Designing a minibinder for a bacterial YdhG-like protein

A protein surface that mixes charged, polar and aromatic groups poses a problem of exchange: a binder must displace water from it while making up for the hydrogen bonds that water supplied. The site considered here was such a surface, formed by strands and loops of a bacterial YdhG-like domain-containing protein. Nothing was measured; all structures and outcomes were computed.

The target sequence was: MQYDVKTPDEYLQKIEDDWRRTSLLQLRALILAAAPDVVESIHYKMLGYALDGDFVFHLNAQRNYVSLYAGDAARIDPEGALLKGLSVGKGCVRFSKSKSVTDSRIVEFIERAVVLKRQGIDFSC

The starting design, a 64-residue minibinder with two helices, was: SERIRELTWAVEDWTQMVNVYANLYRDARRKGAPRAEVRKLRRKVELYTRWLREARRELREELQ

Computed backbone of the complex, before any changes:
């Protein structure tokens, strides 16, 4: 879904107050904790997270899931252990209503992506 | 049905990513951004466009 907003605060106010907002806020908190210097902005109606001017993550609430866009998951989690049980597409990880962010290992995936990004490793697709 | 659901989600994801990077690409060109940045964005548009086409094809096959 696309949200016609200019700031992250506006984005968070526009999301329906349901499980998608909860999951998105949980993912957002994990990103901010893993990279306290990350710059959050709106990028084409999604939440975007940039380190040194390069976007590392995007977050967006869809109709039936919340997407974390991080690039090539196989470069971040080559054994697939951190994303086990999640819907993984090319370049994204999806959280449906039944998938708990806090009970998953997505926090480790996010932290590893930040480490790789700071090392200059390109995991873009 | 699970495969159809995953492919439907893939189509939704890649459509949105094409839109994101197409807009970044146009904005970077308009602002005269460094050529390396413009090329990186163009490659992203091309990549997600390819993934979108693949997901659409696979979804059509599953619906037959």
């Amino acid at each position: 879904m696309q949200y016609d907003v200019k700031t992250p605060d506006e984005y968070l106010q526009k999301i329906e107050d349901d499980w998608r907002r909860t999951s998105l806020l949980q993912l957002r908190a994990l990103i901010l904790a893993a990279a306290p210097d990350v710059v959050e902005s709106i990028h084409y109606k999604m939440l975007g997270y940039a380190l040194d001017g390069d976007f590392v993550f995007h977050l967006n609430a869809q109709r039936n899931y919340v997407s974390l866009y991080a690039g090539d998951a196989a470069r971040i989690d080559p054994e697939g252990a951190l994303l086990k049980g999640l819907s993984v597409g090319k370049g994204c990880v999806r959280f449906s209503k039944s998938k708990s962010v806090t009970d998953s290992r997505i926090v480790e995936f996010i932290e590893r992506a930040v480490v790789l990004k700071r090392q200059g490793i390109d995991f873009s697709c | 049905s699970e495969r159809i659901r995953e492919l439907t989600w893939a189509v939704e994801d890649w459509t949105q990513m094409v839109n994101v990077y197409a807009n970044l690409y146009r904005d970077a060109r308009r602002k005269g951004a460094p050529r390396a940045e413009v090329r990186k964005l163009r490659r992203k548009v091309e990549l997600y466009t390819r993934w979108l086409r693949e997901a659409r094809r696979e979804l059509r096959e599953e619906l037959q």

This design had no reliable predicted pose on the target. Each round made replacements in the best design so far, and only improvements were carried forward.

In round 1, the binder with W9L was predicted to underperform the starting design. The replacement exchanged an aromatic side chain on the first helix for a smaller aliphatic one. Neither version docked reliably, so contacts could not explain the difference.

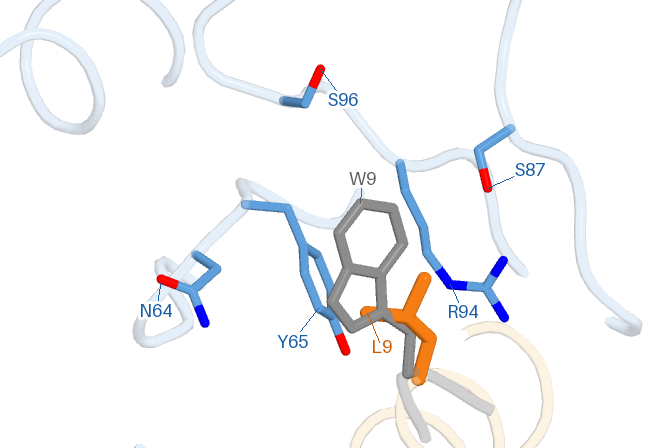
W9L near target N64, Y65, S87, R94 and S96, with the old side chain gray, the new one orange and target residues blue. In every panel, a dashed line is a polar contact in that particular model; the text goes by what most predictions agree on, which may be fewer bonds.

In round 2, adding W9Y and N23Y was expected to weaken binding. Both placed phenol rings on the first helix, but the pose remained too uncertain to interpret.

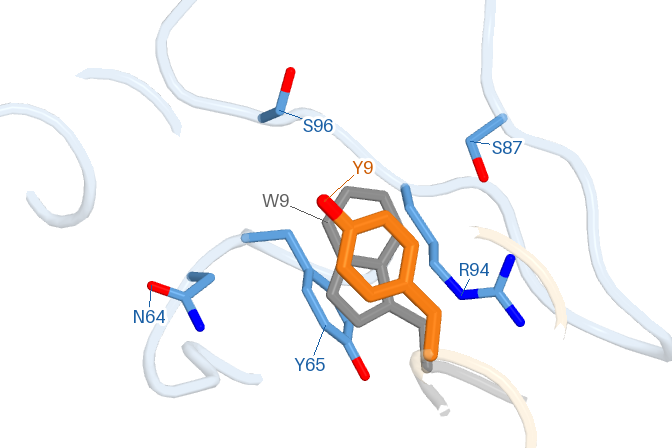
W9Y near target N64, Y65, S87, R94 and S96.

In round 3, A10Y and L24Y were predicted to leave a poorer binder than the starting design. Enlarging these first-helix side chains again gave no dependable pose.

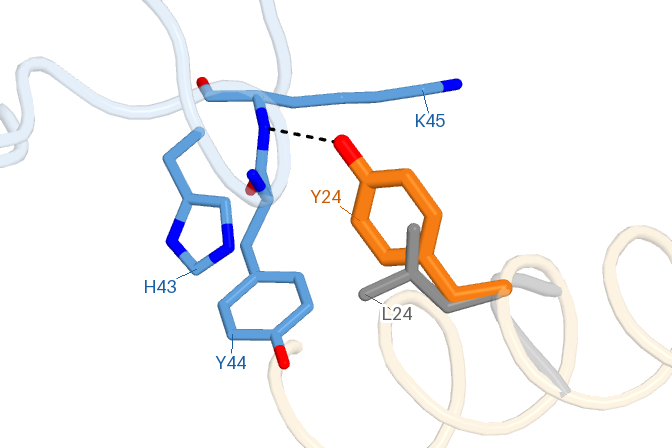
L24Y near target H43, Y44 and K45, with the old binder laid onto the new pose.

With A10N and Y48W in round 4, predicted binding improved. A credible pose emerged, in which binder N10 hydrogen-bonded to target R94, as an alanine side chain could not. On the second helix, W48 rested against target K90, G91 and C125. Either replacement might have been responsible, and both were kept.

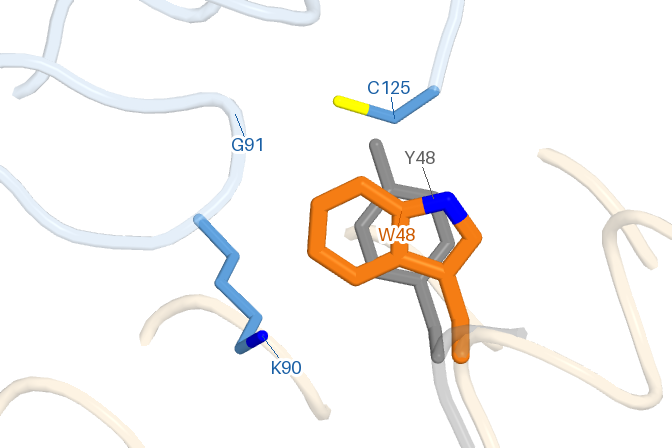
Y48W near target K90, G91 and C125.

In round 5, K40I seemed not to matter for predicted binding. The second-helix lysine had formed a salt bridge with target D122, whereas isoleucine made no lasting contact. That bridge apparently contributed little, and the replacement was not adopted.

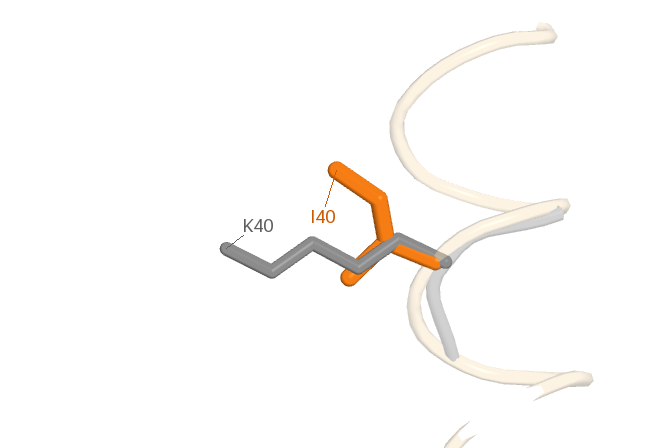
K40I with the old binder laid onto the new pose and no target residue close enough to draw.

In round 6, the binder with V20F and D27E was predicted to outbind the best design so far. On the first helix, valine had touched only target Y44, while phenylalanine also reached target H43, M46 and H58. Binder Q16 gained a hydrogen bond to target Q2. Neither acid at position 27 made a persistent contact, so the ring was the likelier contributor, although the pair was not separated. Both replacements were kept.

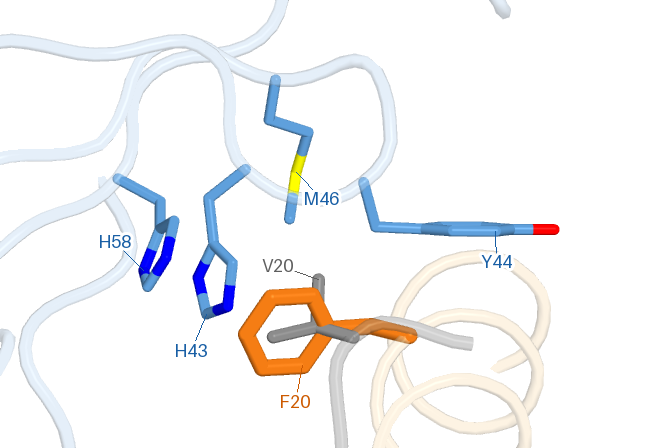
V20F near target H43, Y44, M46 and H58.

In round 7, adding N10E and L47W was expected to make binding much weaker. Binder N10 had bonded to target R94, and binder L47 had lain against target C125. The variant could no longer be placed reliably, even though an acid near arginine might have looked attractive. The fault could have lain with either replacement.

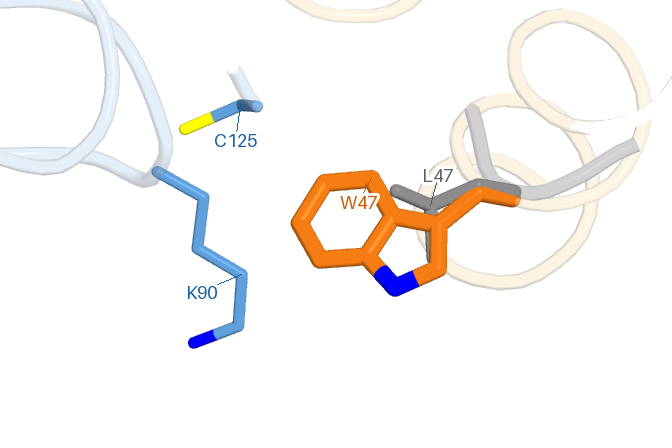
L47W near target K90 and C125.

In round 8, N10Y alone was predicted to leave a much poorer binder. The amide that had bonded to target R94 was gone, and the pose became uncertain. The position probably suited a compact, neutral polar group, consistent with the earlier variants carrying tyrosine or glutamate there.

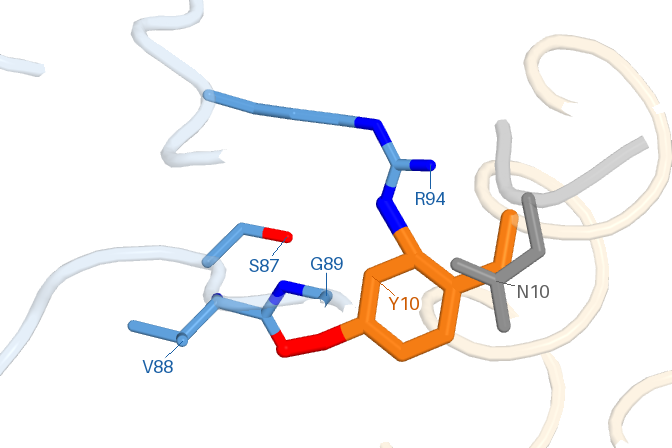
N10Y near target S87, V88, G89 and R94.

With D13E and W14D in round 9, modelled binding suffered. On the first helix, D13 had hydrogen-bonded to target Q62, Y65, S67 and Y69. The longer glutamate kept a salt bridge to target R94 and packing against target C92, but of those hydrogen bonds only the one to S67 survived. Binder W14 had lain along target K90 and bonded to its backbone, whereas aspartate scarcely reached it. Either loss could have explained the decline.

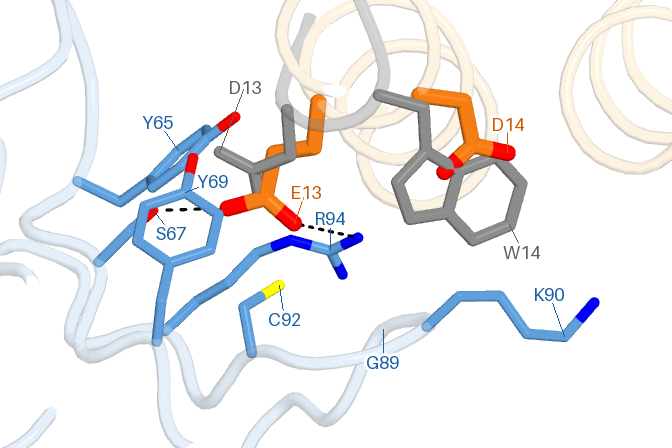
D13E and W14D near target Y65, S67, Y69, G89, K90, C92 and R94.

In round 10, Y21F and K44G seemed to hurt predicted binding severely, and no reliable pose remained. Binder Y21 had made no steady contact, but binder K44 had hydrogen-bonded to target S124 and the backbone of target C125. Glycine removed that side chain and may also have loosened the second helix, although Y21F could not be cleared of blame.

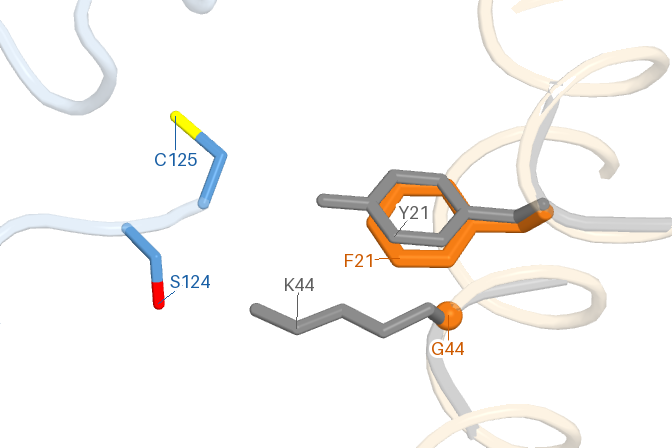
K44G and Y21F with target S124 and C125, the variant laid onto the earlier design's pose.

In round 11, the binder with E6N and F20M was predicted to underperform the best design so far. Asparagine, early in the first helix, preserved a hydrogen bond to target S87 but lost the salt bridge to target R94. Methionine touched target Q2 and Y44, giving up the ring's other partners. Lost charge and lost packing were both plausible causes.

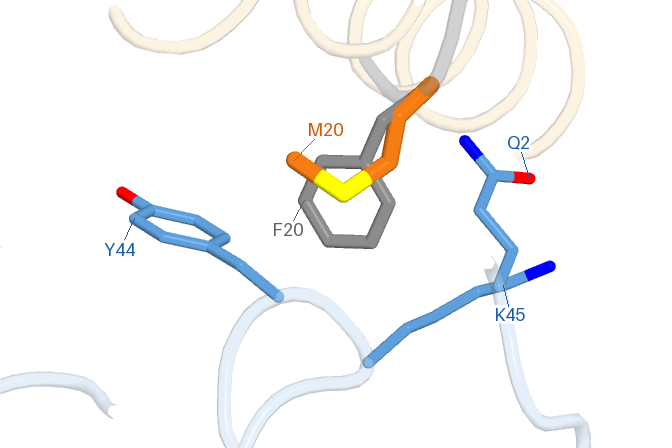
F20M near target Q2, Y44 and K45, with the old binder laid onto the new pose.

In round 12, adding D13E and Y21F was expected to weaken binding greatly. The aspartate's polar network gave way to an uncertain pose. Since D13E had still docked in round 9, and both variants with Y21F had not, the tyrosine hydroxyl may have mattered in a way its contacts did not reveal.

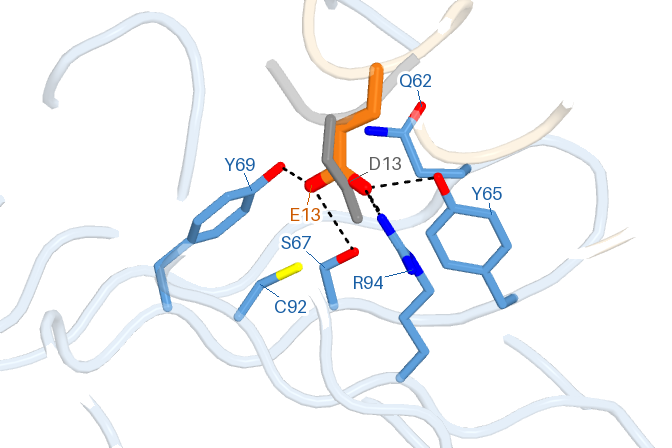
D13E near target Q62, Y65, S67, Y69, C92 and R94.

In round 13, K44E and W51K were predicted to leave a far poorer binder, with no trustworthy pose. Both original second-helix residues had touched target C125, and the tryptophan had also covered target K90. The replacements plausibly brought an acid near the target's terminal carboxylate and a base near its lysine, though neither effect was isolated.

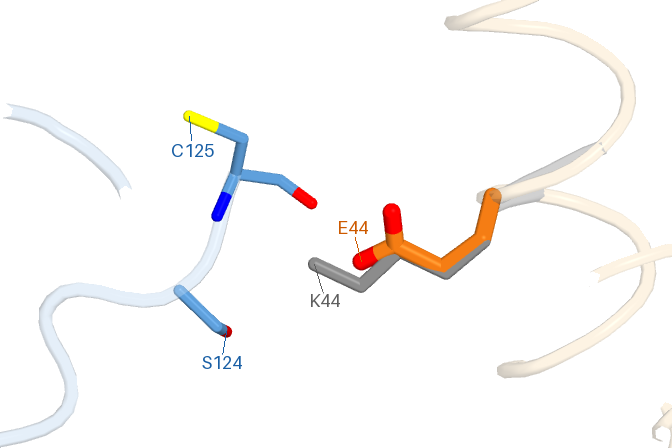
K44E near target S124 and C125, with the variant laid onto the earlier design's pose.

With W14Y in round 14, predicted binding improved greatly. Tyrosine lay against target K90 and bonded to its backbone just as tryptophan had, so local contacts did not explain the gain. Elsewhere, binder Q16 exchanged target Q2 for N60, the backbone of binder E12 bonded to target Q62, and binder D13 lost its hydrogen bonds to target Q62 and Y65. The smaller ring perhaps let the helix settle better while preserving contacts that aspartate had lost. W14Y was kept.

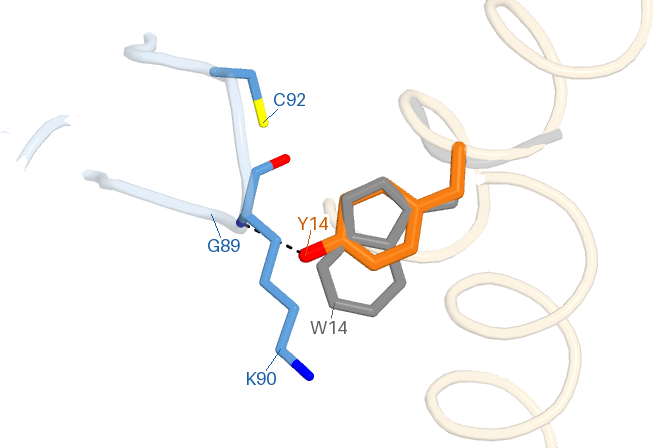
W14Y near target G89, K90 and C92.

In round 15, W9Y and W51F seemed to hurt computed binding. Tyrosine retained target Y65 and R94 but lost S87, while phenylalanine retained target K90 but lost C125. Binder Q16 also released target N60. Despite some new packing elsewhere, the broader tryptophan surface was apparently useful at one or both positions.

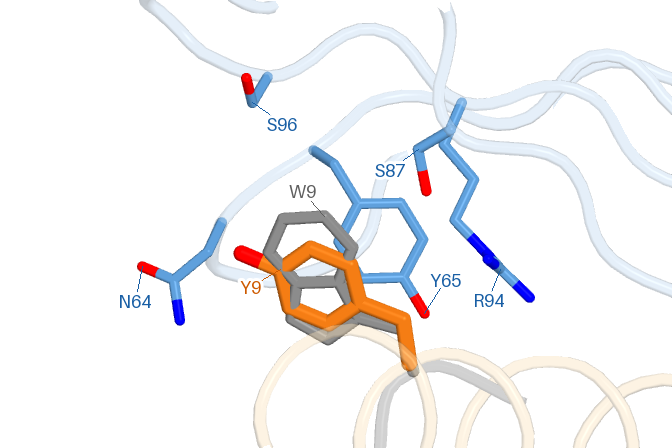
W9Y near target N64, Y65, S87, R94 and S96.

In round 16, the binder with F20N was predicted to fall far short of the best design so far. Phenylalanine had nestled among target H43, Y44, M46, F55 and H58. Asparagine packed only against Y44, although it hydrogen-bonded to that residue's backbone and to target Q2. This single replacement suggested that new polar bonds could not repay the loss of broad nonpolar contact.

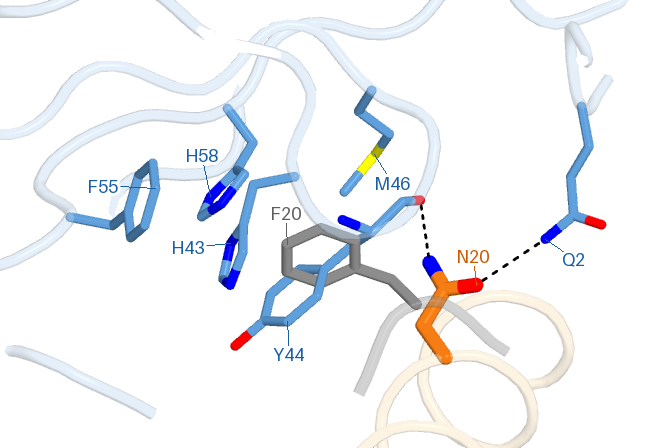
F20N near target Q2, H43, Y44, M46, F55 and H58.

In round 17, adding E6S and Q16Y was expected to leave binding about the same. Serine gave up the hydrogen bond to target S87 and the salt bridge to target R94. Tyrosine lost glutamine's hydrogen bond to target N60, but kept its packing against target M46 and N60 and reached target M1. The effects may have cancelled or simply been small, and neither replacement was kept.

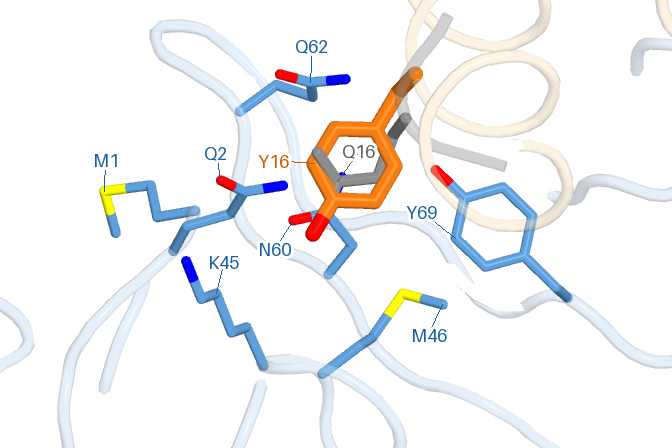
Q16Y near target M1, Q2, K45, M46, N60, Q62 and Y69.

The best design overall came from round 14 and carried A10N, W14Y, V20F, D27E and Y48W. Its interface was modelled with confidence, and it was predicted to bind far better than the starting design.

Its sequence was: SERIRELTWNVEDYTQMVNFYANLYREARRKGAPRAEVRKLRRKVELWTRWLREARRELREELQ

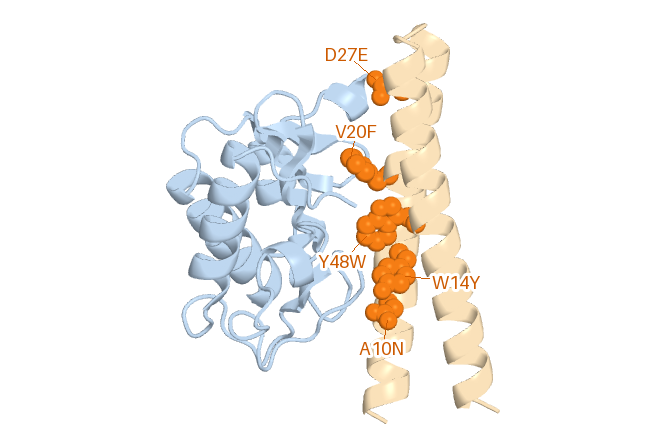
The whole final complex, with the target pale blue, the binder pale orange and side chains that differ from the start as orange spheres.

On the binder's first helix, the predictions favored aromatic residues around a compact polar center. Binder F20 covered the patch around target Y44 and M46, binder Y14 lay against target K90, and binder W9 spanned target Y65, S87 and R94. Short polar side chains, binder N10 and D13, engaged target R94, with the aspartate also bonding to target S67 and Y69. On the second helix, they favored K44 at the target's C-terminus and broad rings at positions 48 and 51, although this evidence came only from paired replacements.

The predictions argued most directly against a small polar residue at binder position 20, tyrosine at 10 and leucine at 9. Less directly, they discouraged lengthening D13, placing acids at 10, 14 or 44, enlarging L47 and removing the hydroxyl of Y21. Binder position 40 tolerated the loss of its salt bridge, so the fit of each side chain to its own patch appeared to matter more than the mere presence of a charge pair.